# Designing a minibinder against PqqD

The only cysteine in PqqD from *Ketogulonicigenium* (coenzyme PQQ synthesis protein D) sits in a helix beside a stretch of β-strand, and a 71-residue minibinder is modelled across this surface. All structures and outcomes here are computed, and none has been checked by experiment.

Target sequence: MASLTITEDLPLRLHRQVRLRWDKARGLWLLLAPEKILVPDETCVAVLQELDGGPLAGAIDRLAAKYNAPRDVIAADVIDVLQDLANRGYLLSEEPARHG

Starting binder: ERVLKPKYMLTLTLRYDEEEGRFRVESSIDASDLSEEELEELRRTLEAIKNDEELLEEVEEEIKEWYEEEQ

Co-folded model of the target and the binder:
Amino acid sequence: MASLTITEDLPLRLHRQVRLRWDKARGLWLLLAPEKILVPDETCVAVLQELDGGPLAGAIDRLAAKYNAPRDVIAADVIDVLQDLANRGYLLSEEPARHG
Amino acid sequence: ERVLKPKYMLTLTLRYDEEEGRFRVESSIDASDLSEEELEELRRTLEAIKNDEELLEEVEEEIKEWYEEEQ
Repeated sequence: MASLTITEDLPLRLHRQVRLRWDKARGLWLLLAPEKILVPDETCVAVLQELDGGPLAGAIDRLAAKYNAPRDVIAADVIDVLQDLANRGYLLSEEPARHG
Repeated sequence: ERVLKPKYMLTLTLRYDEEEGRFRVESSIDASDLSEEELEELRRTLEAIKNDEELLEEVEEEIKEWYEEEQ
């Protein structure tokens, strides 16, 4: 059916069945999902670590400060990353009031 | 210009093989803007994970626990 469309006002977190795990023995970040093991790039990990279930705008603000980069560039980059993950079913939004 | 652009994602899919009574692994690499040397390193990493029976068993147990917690 329709995929989640990523916008800044959207509350976002990893899906309940998806977990980001540091594997110390192997020195790898793993993104664990039903029937899948993903090894994401460090950039993807940095974005995912900022998702706390609140509006995405907050994560973008923190990332823009962290990388000392123009916010509009960070926003576009972050939305791009997260739209791909949303299309794969790895994100969850409890969108409170798109229409009330 | 791009500040946050992931260059790769390795994906391993665990599929149950009824004949062997265990999960088998299918894999893929999504990558962009990587040198041939970097791609080869990713391929080695992927093969290492595919052959890491201890890791695969750990992940299978973790996934199983998630389903049991769902009720």

Each candidate makes replacements in the best binder so far, called the parent, and is compared with it.

## R2L and Y8A

What do R2L, in the binder's N-terminal loop, and Y8A, in its first strand, do together? Predicted affinity decreases sharply. In the parent, R2 forms salt bridges with the target's D77 and D80, while Y8 rests on the target's P40 and D41. Leucine has no charge and alanine no ring, so either loss could matter, but the candidate's placement is too uncertain to tell.

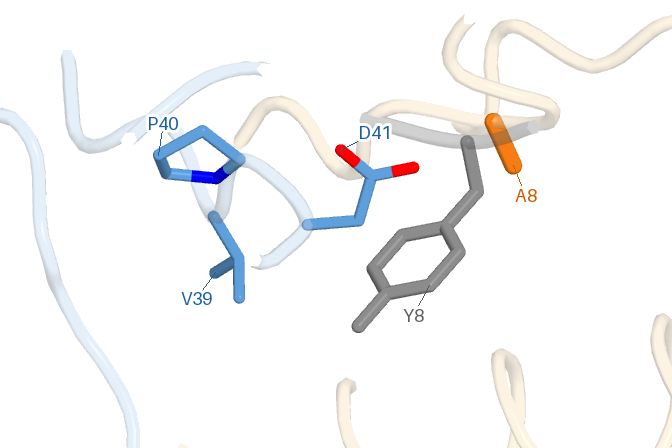
Y8A beside the target's V39, P40 and D41, with the old side chain gray, the new one orange and target residues blue. Throughout, dashed lines are the polar contacts of just the one model drawn; the text counts only contacts that most of the models share.

## L10I and E62D

How does the binder fare with L10I in the first strand and E62D in the second helix? It ranks about the same, so the parent stays. I10 keeps leucine's backbone pairing and packing with the target's V39, and the shorter D62 still forms a salt bridge with the target's R21.

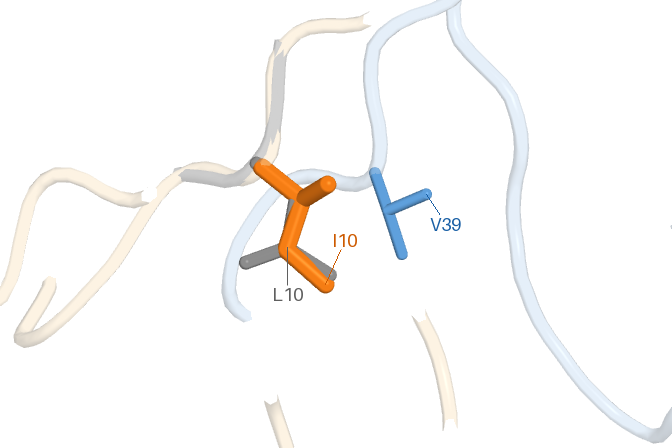
L10I beside the target's V39.

## P6M and T11I

What follows from P6M in the loop and T11I in the first strand? Predicted affinity is essentially unchanged, and neither is kept. P6 touches the target's D41, T43, C44 and V81, whereas the flexible M6 lies against C44 and D84. I11 gains packing on the target's L38. The exchanges appear to balance.

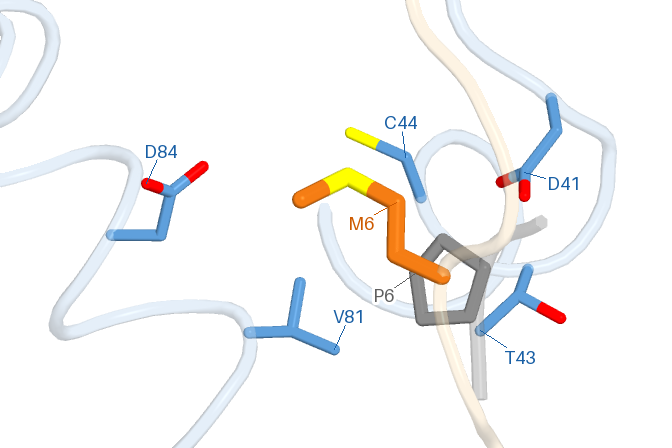
P6M with the target's D41, T43, C44, V81 and D84.

## M9F and E69N

What is the effect of M9F in the first strand with E69N in the second helix? The pair is predicted to destabilize the complex. F9 keeps methionine's contacts with the target's L38 and P40 and also reaches C44, L85 and R88. Binder position 69 has no steady partner before or after. The contacts do not explain the drop, and touching more of the target is no guarantee of a better rank.

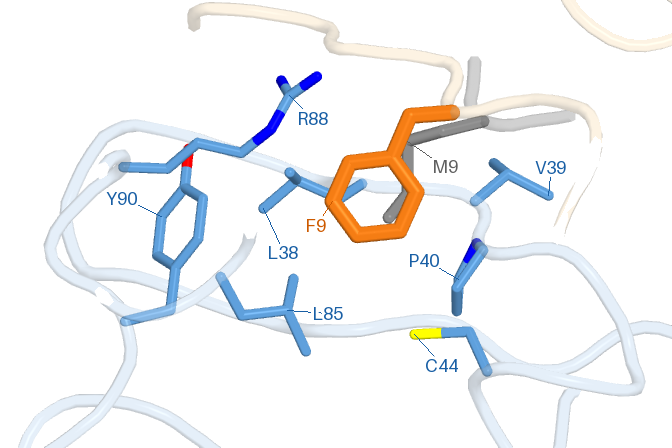
M9F with the target's L38, V39, P40, C44, L85, R88 and Y90.

## L4I and L10I

How do isoleucines serve at loop position 4 and strand position 10? The candidate ranks level with the parent, which stays. Like leucine, I4 nestles against the target's T43, Y67, I74 and D77, though it trades the target's L63 for V47. I10 again holds the target's V39. Both positions seem to accept either hydrophobic shape.

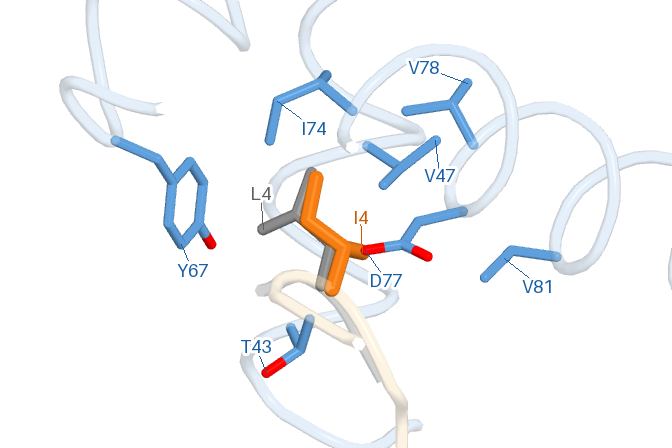
L4I with the target's T43, V47, Y67, I74, D77, V78 and V81.

## K7P and D52E

What happens with the loop replacements K7P and D52E? The candidate ranks far lower. In the parent, K7's backbone hydrogen-bonds to the target's D41, and D52 forms a salt bridge with the target's R26. Proline lacks an amide hydrogen and restricts the backbone, making it the likelier cause. With no reliable model of this complex, D52E cannot be cleared.

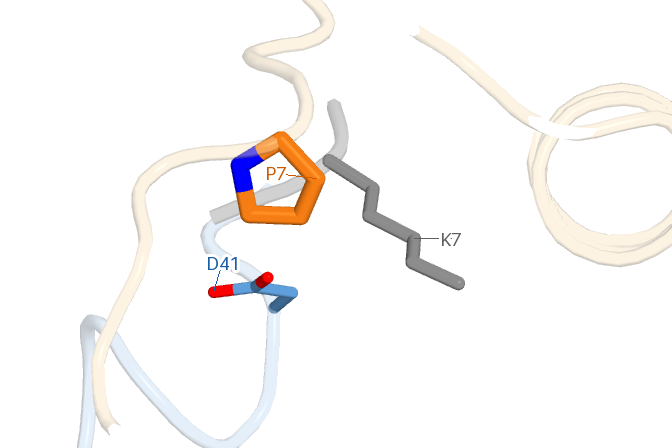
K7P beside the target's D41.

## P6M and E62D

What does P6M do when paired with E62D? Predicted affinity holds steady, and the parent is retained. M6 touches the target's D41, C44 and D84 but gives up T43 and V81, while D62 preserves the salt bridge to the target's R21.

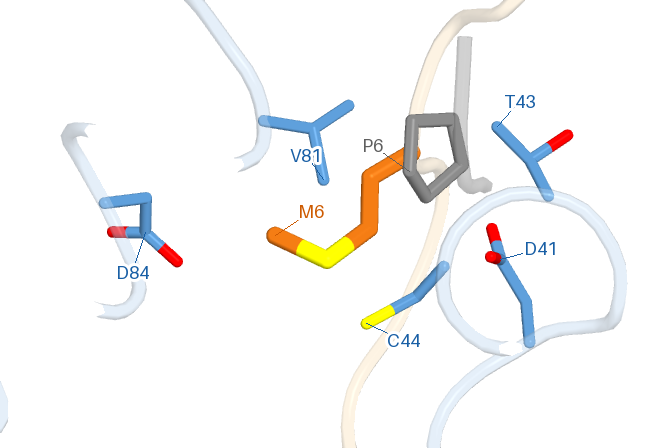
P6M among the target's D41, T43, C44, V81 and D84.

## D30E and A48S

How do D30E in the second strand and A48S in the first helix affect the design? They are predicted to stabilize the complex, and this candidate becomes the parent. The longer E30 keeps the salt bridge to the target's R88. S48 offers a hydroxyl that hydrogen-bonds to the target's R26, where alanine had no steady contact, and the binder's I49 shifts from the target's L28 to R26. The new bond is a plausible source of the gain, but neither replacement is tested alone.

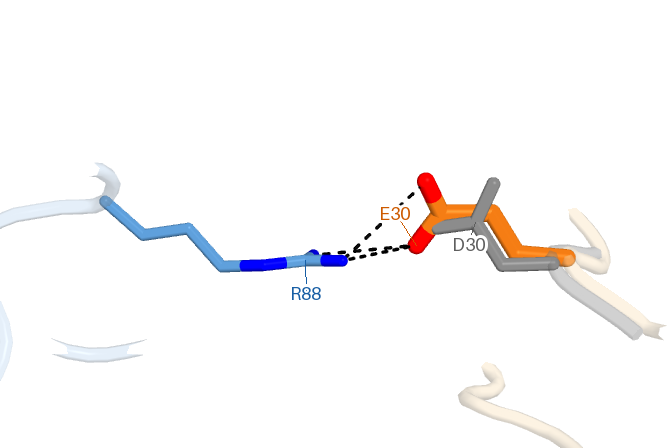
D30E beside the target's R88.

## K5R and E60K

What comes of K5R in the loop and E60K in the second helix? The ranking barely moves, and neither is carried forward. Both lysine and arginine at position 5 only graze the target's T43. Position 60 has no lasting contact, which may be why its charge can be reversed.

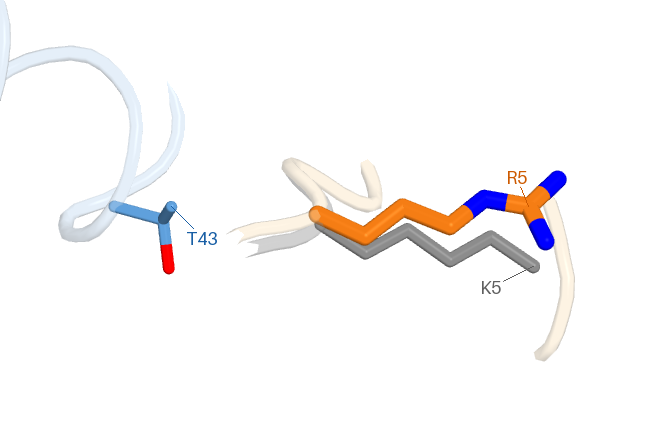
K5R beside the target's T43.

## L4K and E70R

What if the loop takes L4K and the second helix takes E70R? Predicted affinity decreases. K4 loses leucine's packing on the target's T43, Y67, I74 and D77 and its backbone bond to D77, while the binder's R2 loses its salt bridges. A charged side chain probably suits this largely hydrophobic patch poorly. R70 also gives up glutamate's contact with the target's R16, so the cost may be shared.

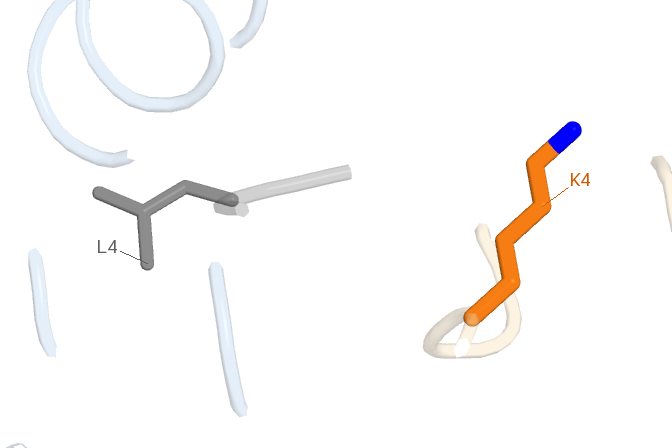
L4K, with the old binder laid onto the new pose and no target residue near enough to draw.

## L10R and E70K

Where do L10R in the first strand and E70K in the second helix leave the design? It ranks far below the parent. R10 still pairs with and packs on the target's V39, but K70 leaves the target's R16, and the binder's P6 loses the target's D41 and C44. A charge beside valine, or repulsion between K70 and R16, could be responsible, though the contacts hardly account for so large a fall.

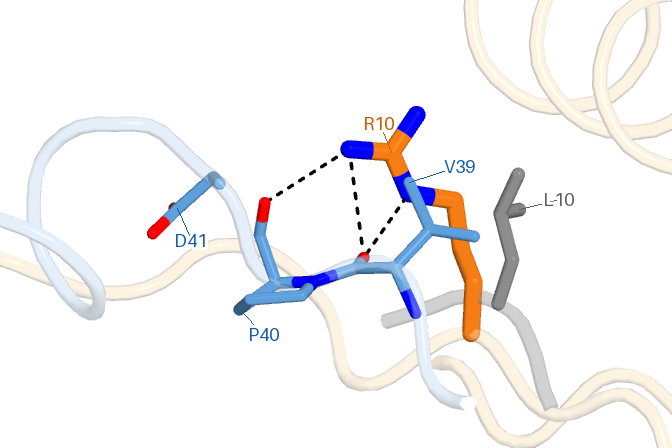
L10R with the target's V39, P40 and D41.

## L12E and T13R

What do the neighbouring strand replacements L12E and T13R bring? Together they are predicted to destabilize the complex. E12 keeps the backbone pairing with the target's I37 but loses leucine's packing on it. T13 hydrogen-bonds to the target's K36, whereas R13 puts a like charge beside that lysine. Lost hydrophobic contact and repulsion may both contribute.

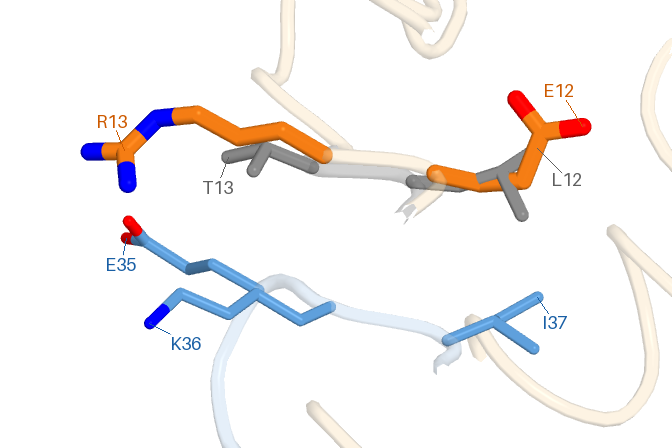
L12E and T13R with the target's E35, K36 and I37.

## P6M and I63T

How does P6M fare alongside I63T in the second helix? Predicted affinity increases, and both replacements enter the parent. I63 only brushes the target's A33, but T63 packs against the target's E35 and hydrogen-bonds to its backbone. M6 lies on the target's C44 and D84. Since earlier pairs containing P6M made no difference, threonine is the likelier contributor, although it is never isolated.

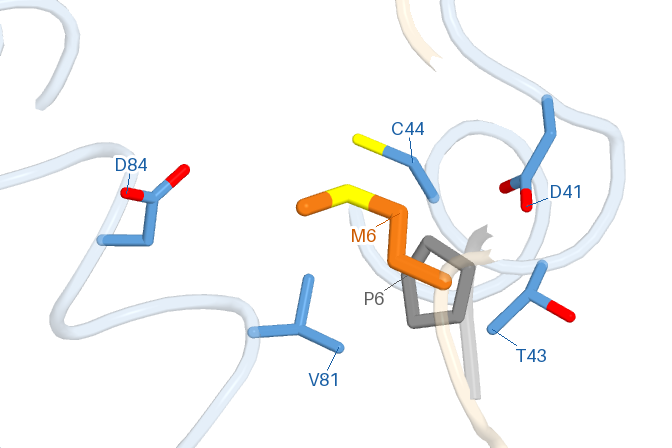
P6M near the target's D41, T43, C44, V81 and D84.

## K5N and L55F

What results from K5N in the loop and L55F in the second helix? The candidate ranks lower. Position 5 stays at the fringe of the interface. L55 packs on the target's L30 and I37, while F55 keeps only L30, suggesting that the rigid ring fits this surface less well.

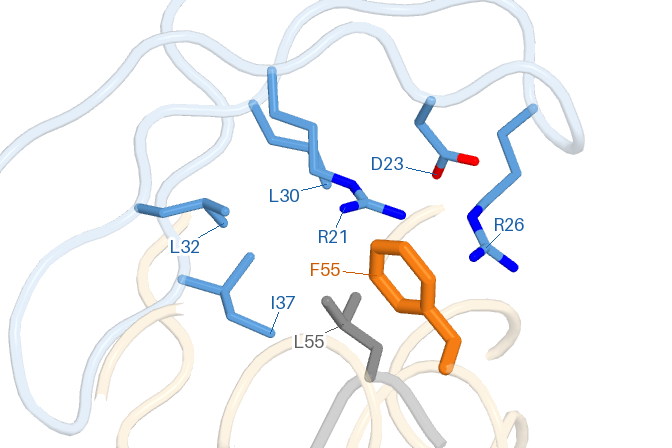
L55F with the target's R21, D23, R26, L30, L32 and I37.

## E1H and N51D

What about E1H at the N-terminus and N51D in the first helix? Predicted affinity stays about the same, as does the parent. Either residue at position 1 merely skims the target's V73, and position 51 has no steady partner, so there seems little to gain or lose.

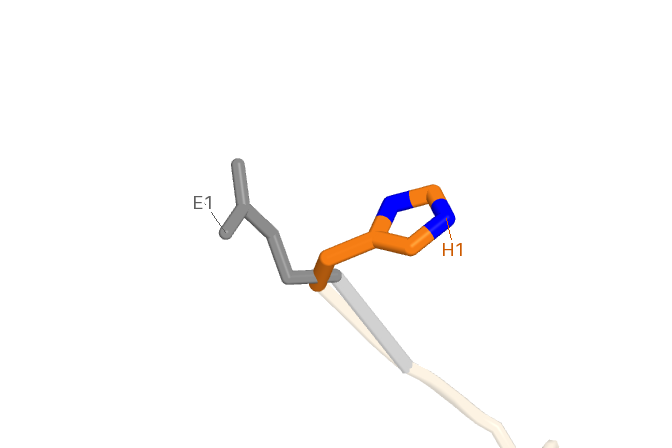
E1H, with no target residue near enough to draw.

## L55Q and E58F

How does the second helix respond to L55Q and E58F? The pair is predicted to destabilize the complex. Polar Q55 loses leucine's firm packing on the target's L30 and I37. F58 cannot replace glutamate's salt bridges to the target's R19 and R21. Each replacement removes chemistry that matched its surroundings, so both may count.

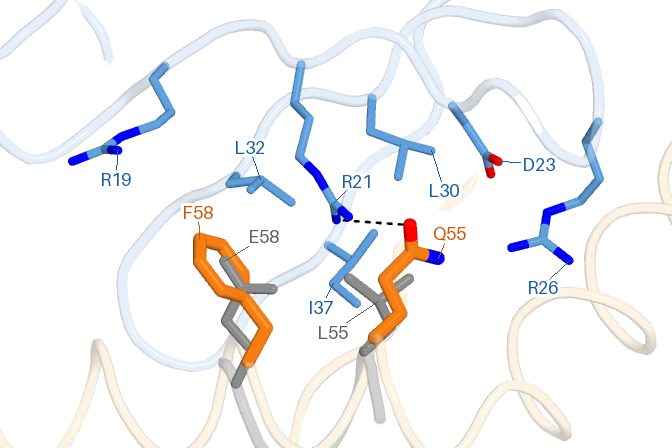
L55Q and E58F with the target's R19, R21, D23, R26, L30, L32 and I37.

## S48K and T63N

What do S48K in the first helix and T63N in the second change? Predicted affinity decreases. K48 loses serine's hydrogen bond to the target's R26, an unlikely partner for another positive charge. N63, though polar, keeps neither threonine's bond nor its packing at the target's E35. This fits a role for the small hydroxyl side chains without separating their contributions.

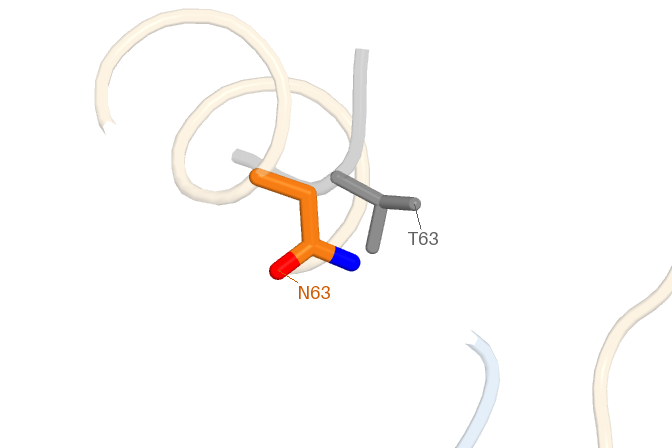
T63N, with the old binder laid onto the new pose and no target residue near enough to draw.

## K64R and W66F

How do K64R and W66F, both in the second helix, compare with the parent? They rank about the same and are not adopted. Position 64 has no steady contact. F66 loses tryptophan's hydrogen bond to the target's Q17 and its contact with E35, but packs on Q17 and P34, so a smaller ring appears sufficient.

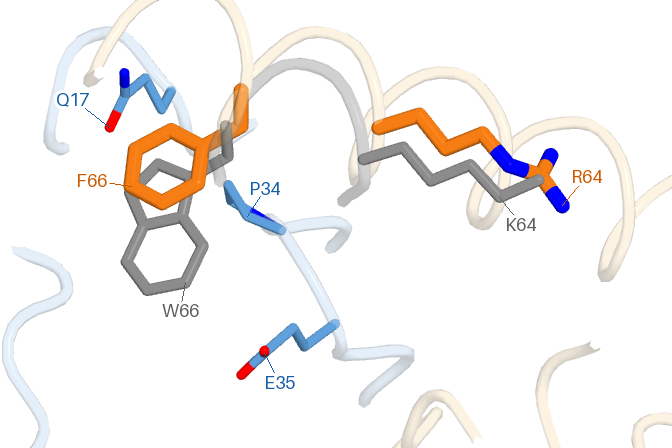
W66F and K64R with the target's Q17, P34 and E35.

## The resulting design

The best binder carries P6M, D30E, A48S and I63T. It ranks far higher than the starting design, and its interface is predicted with confidence.

Final binder: ERVLKMKYMLTLTLRYDEEEGRFRVESSIEASDLSEEELEELRRTLESIKNDEELLEEVEEETKEWYEEEQ

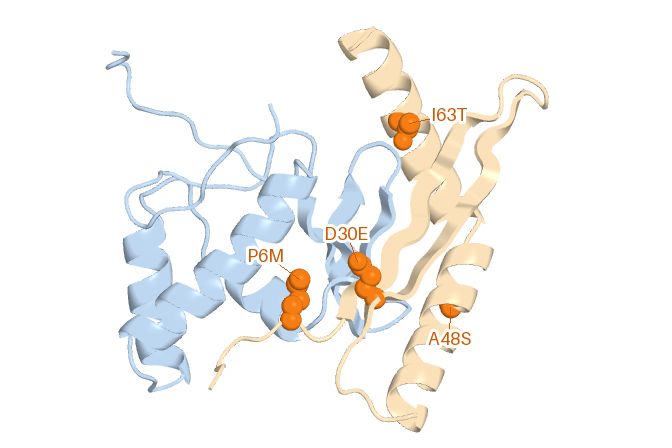
The final complex, with the target pale blue, the binder pale orange and side chains that differ from the start as orange spheres.

## What PqqD wants from a binder

The predictions favor a strand whose positions 8, 10, 12 and 14 pair through the backbone with the target's D41, V39, I37 and E35. They favor leucine or isoleucine at binder positions 4 and 10, methionine at 9, leucine at 12 and 55, and an aromatic ring at 66.

Around this core, the favored binder sets R2 against the target's D77 and D80, and acidic residues at 30, 52, 58 and 62 against the target's R88, R26, R19 and R21. Small hydroxyl side chains at binder positions 13, 48 and 63 hydrogen-bond to the target's K36, R26 and E35 backbone.

Because replacements come in pairs, the warnings are inferences. The predictions argue against charge at binder positions 4, 10 and 12, positive side chains at 13, 48 and 70, proline at 7, phenylalanine at 9, 55 or 58, and removing R2 and Y8 together.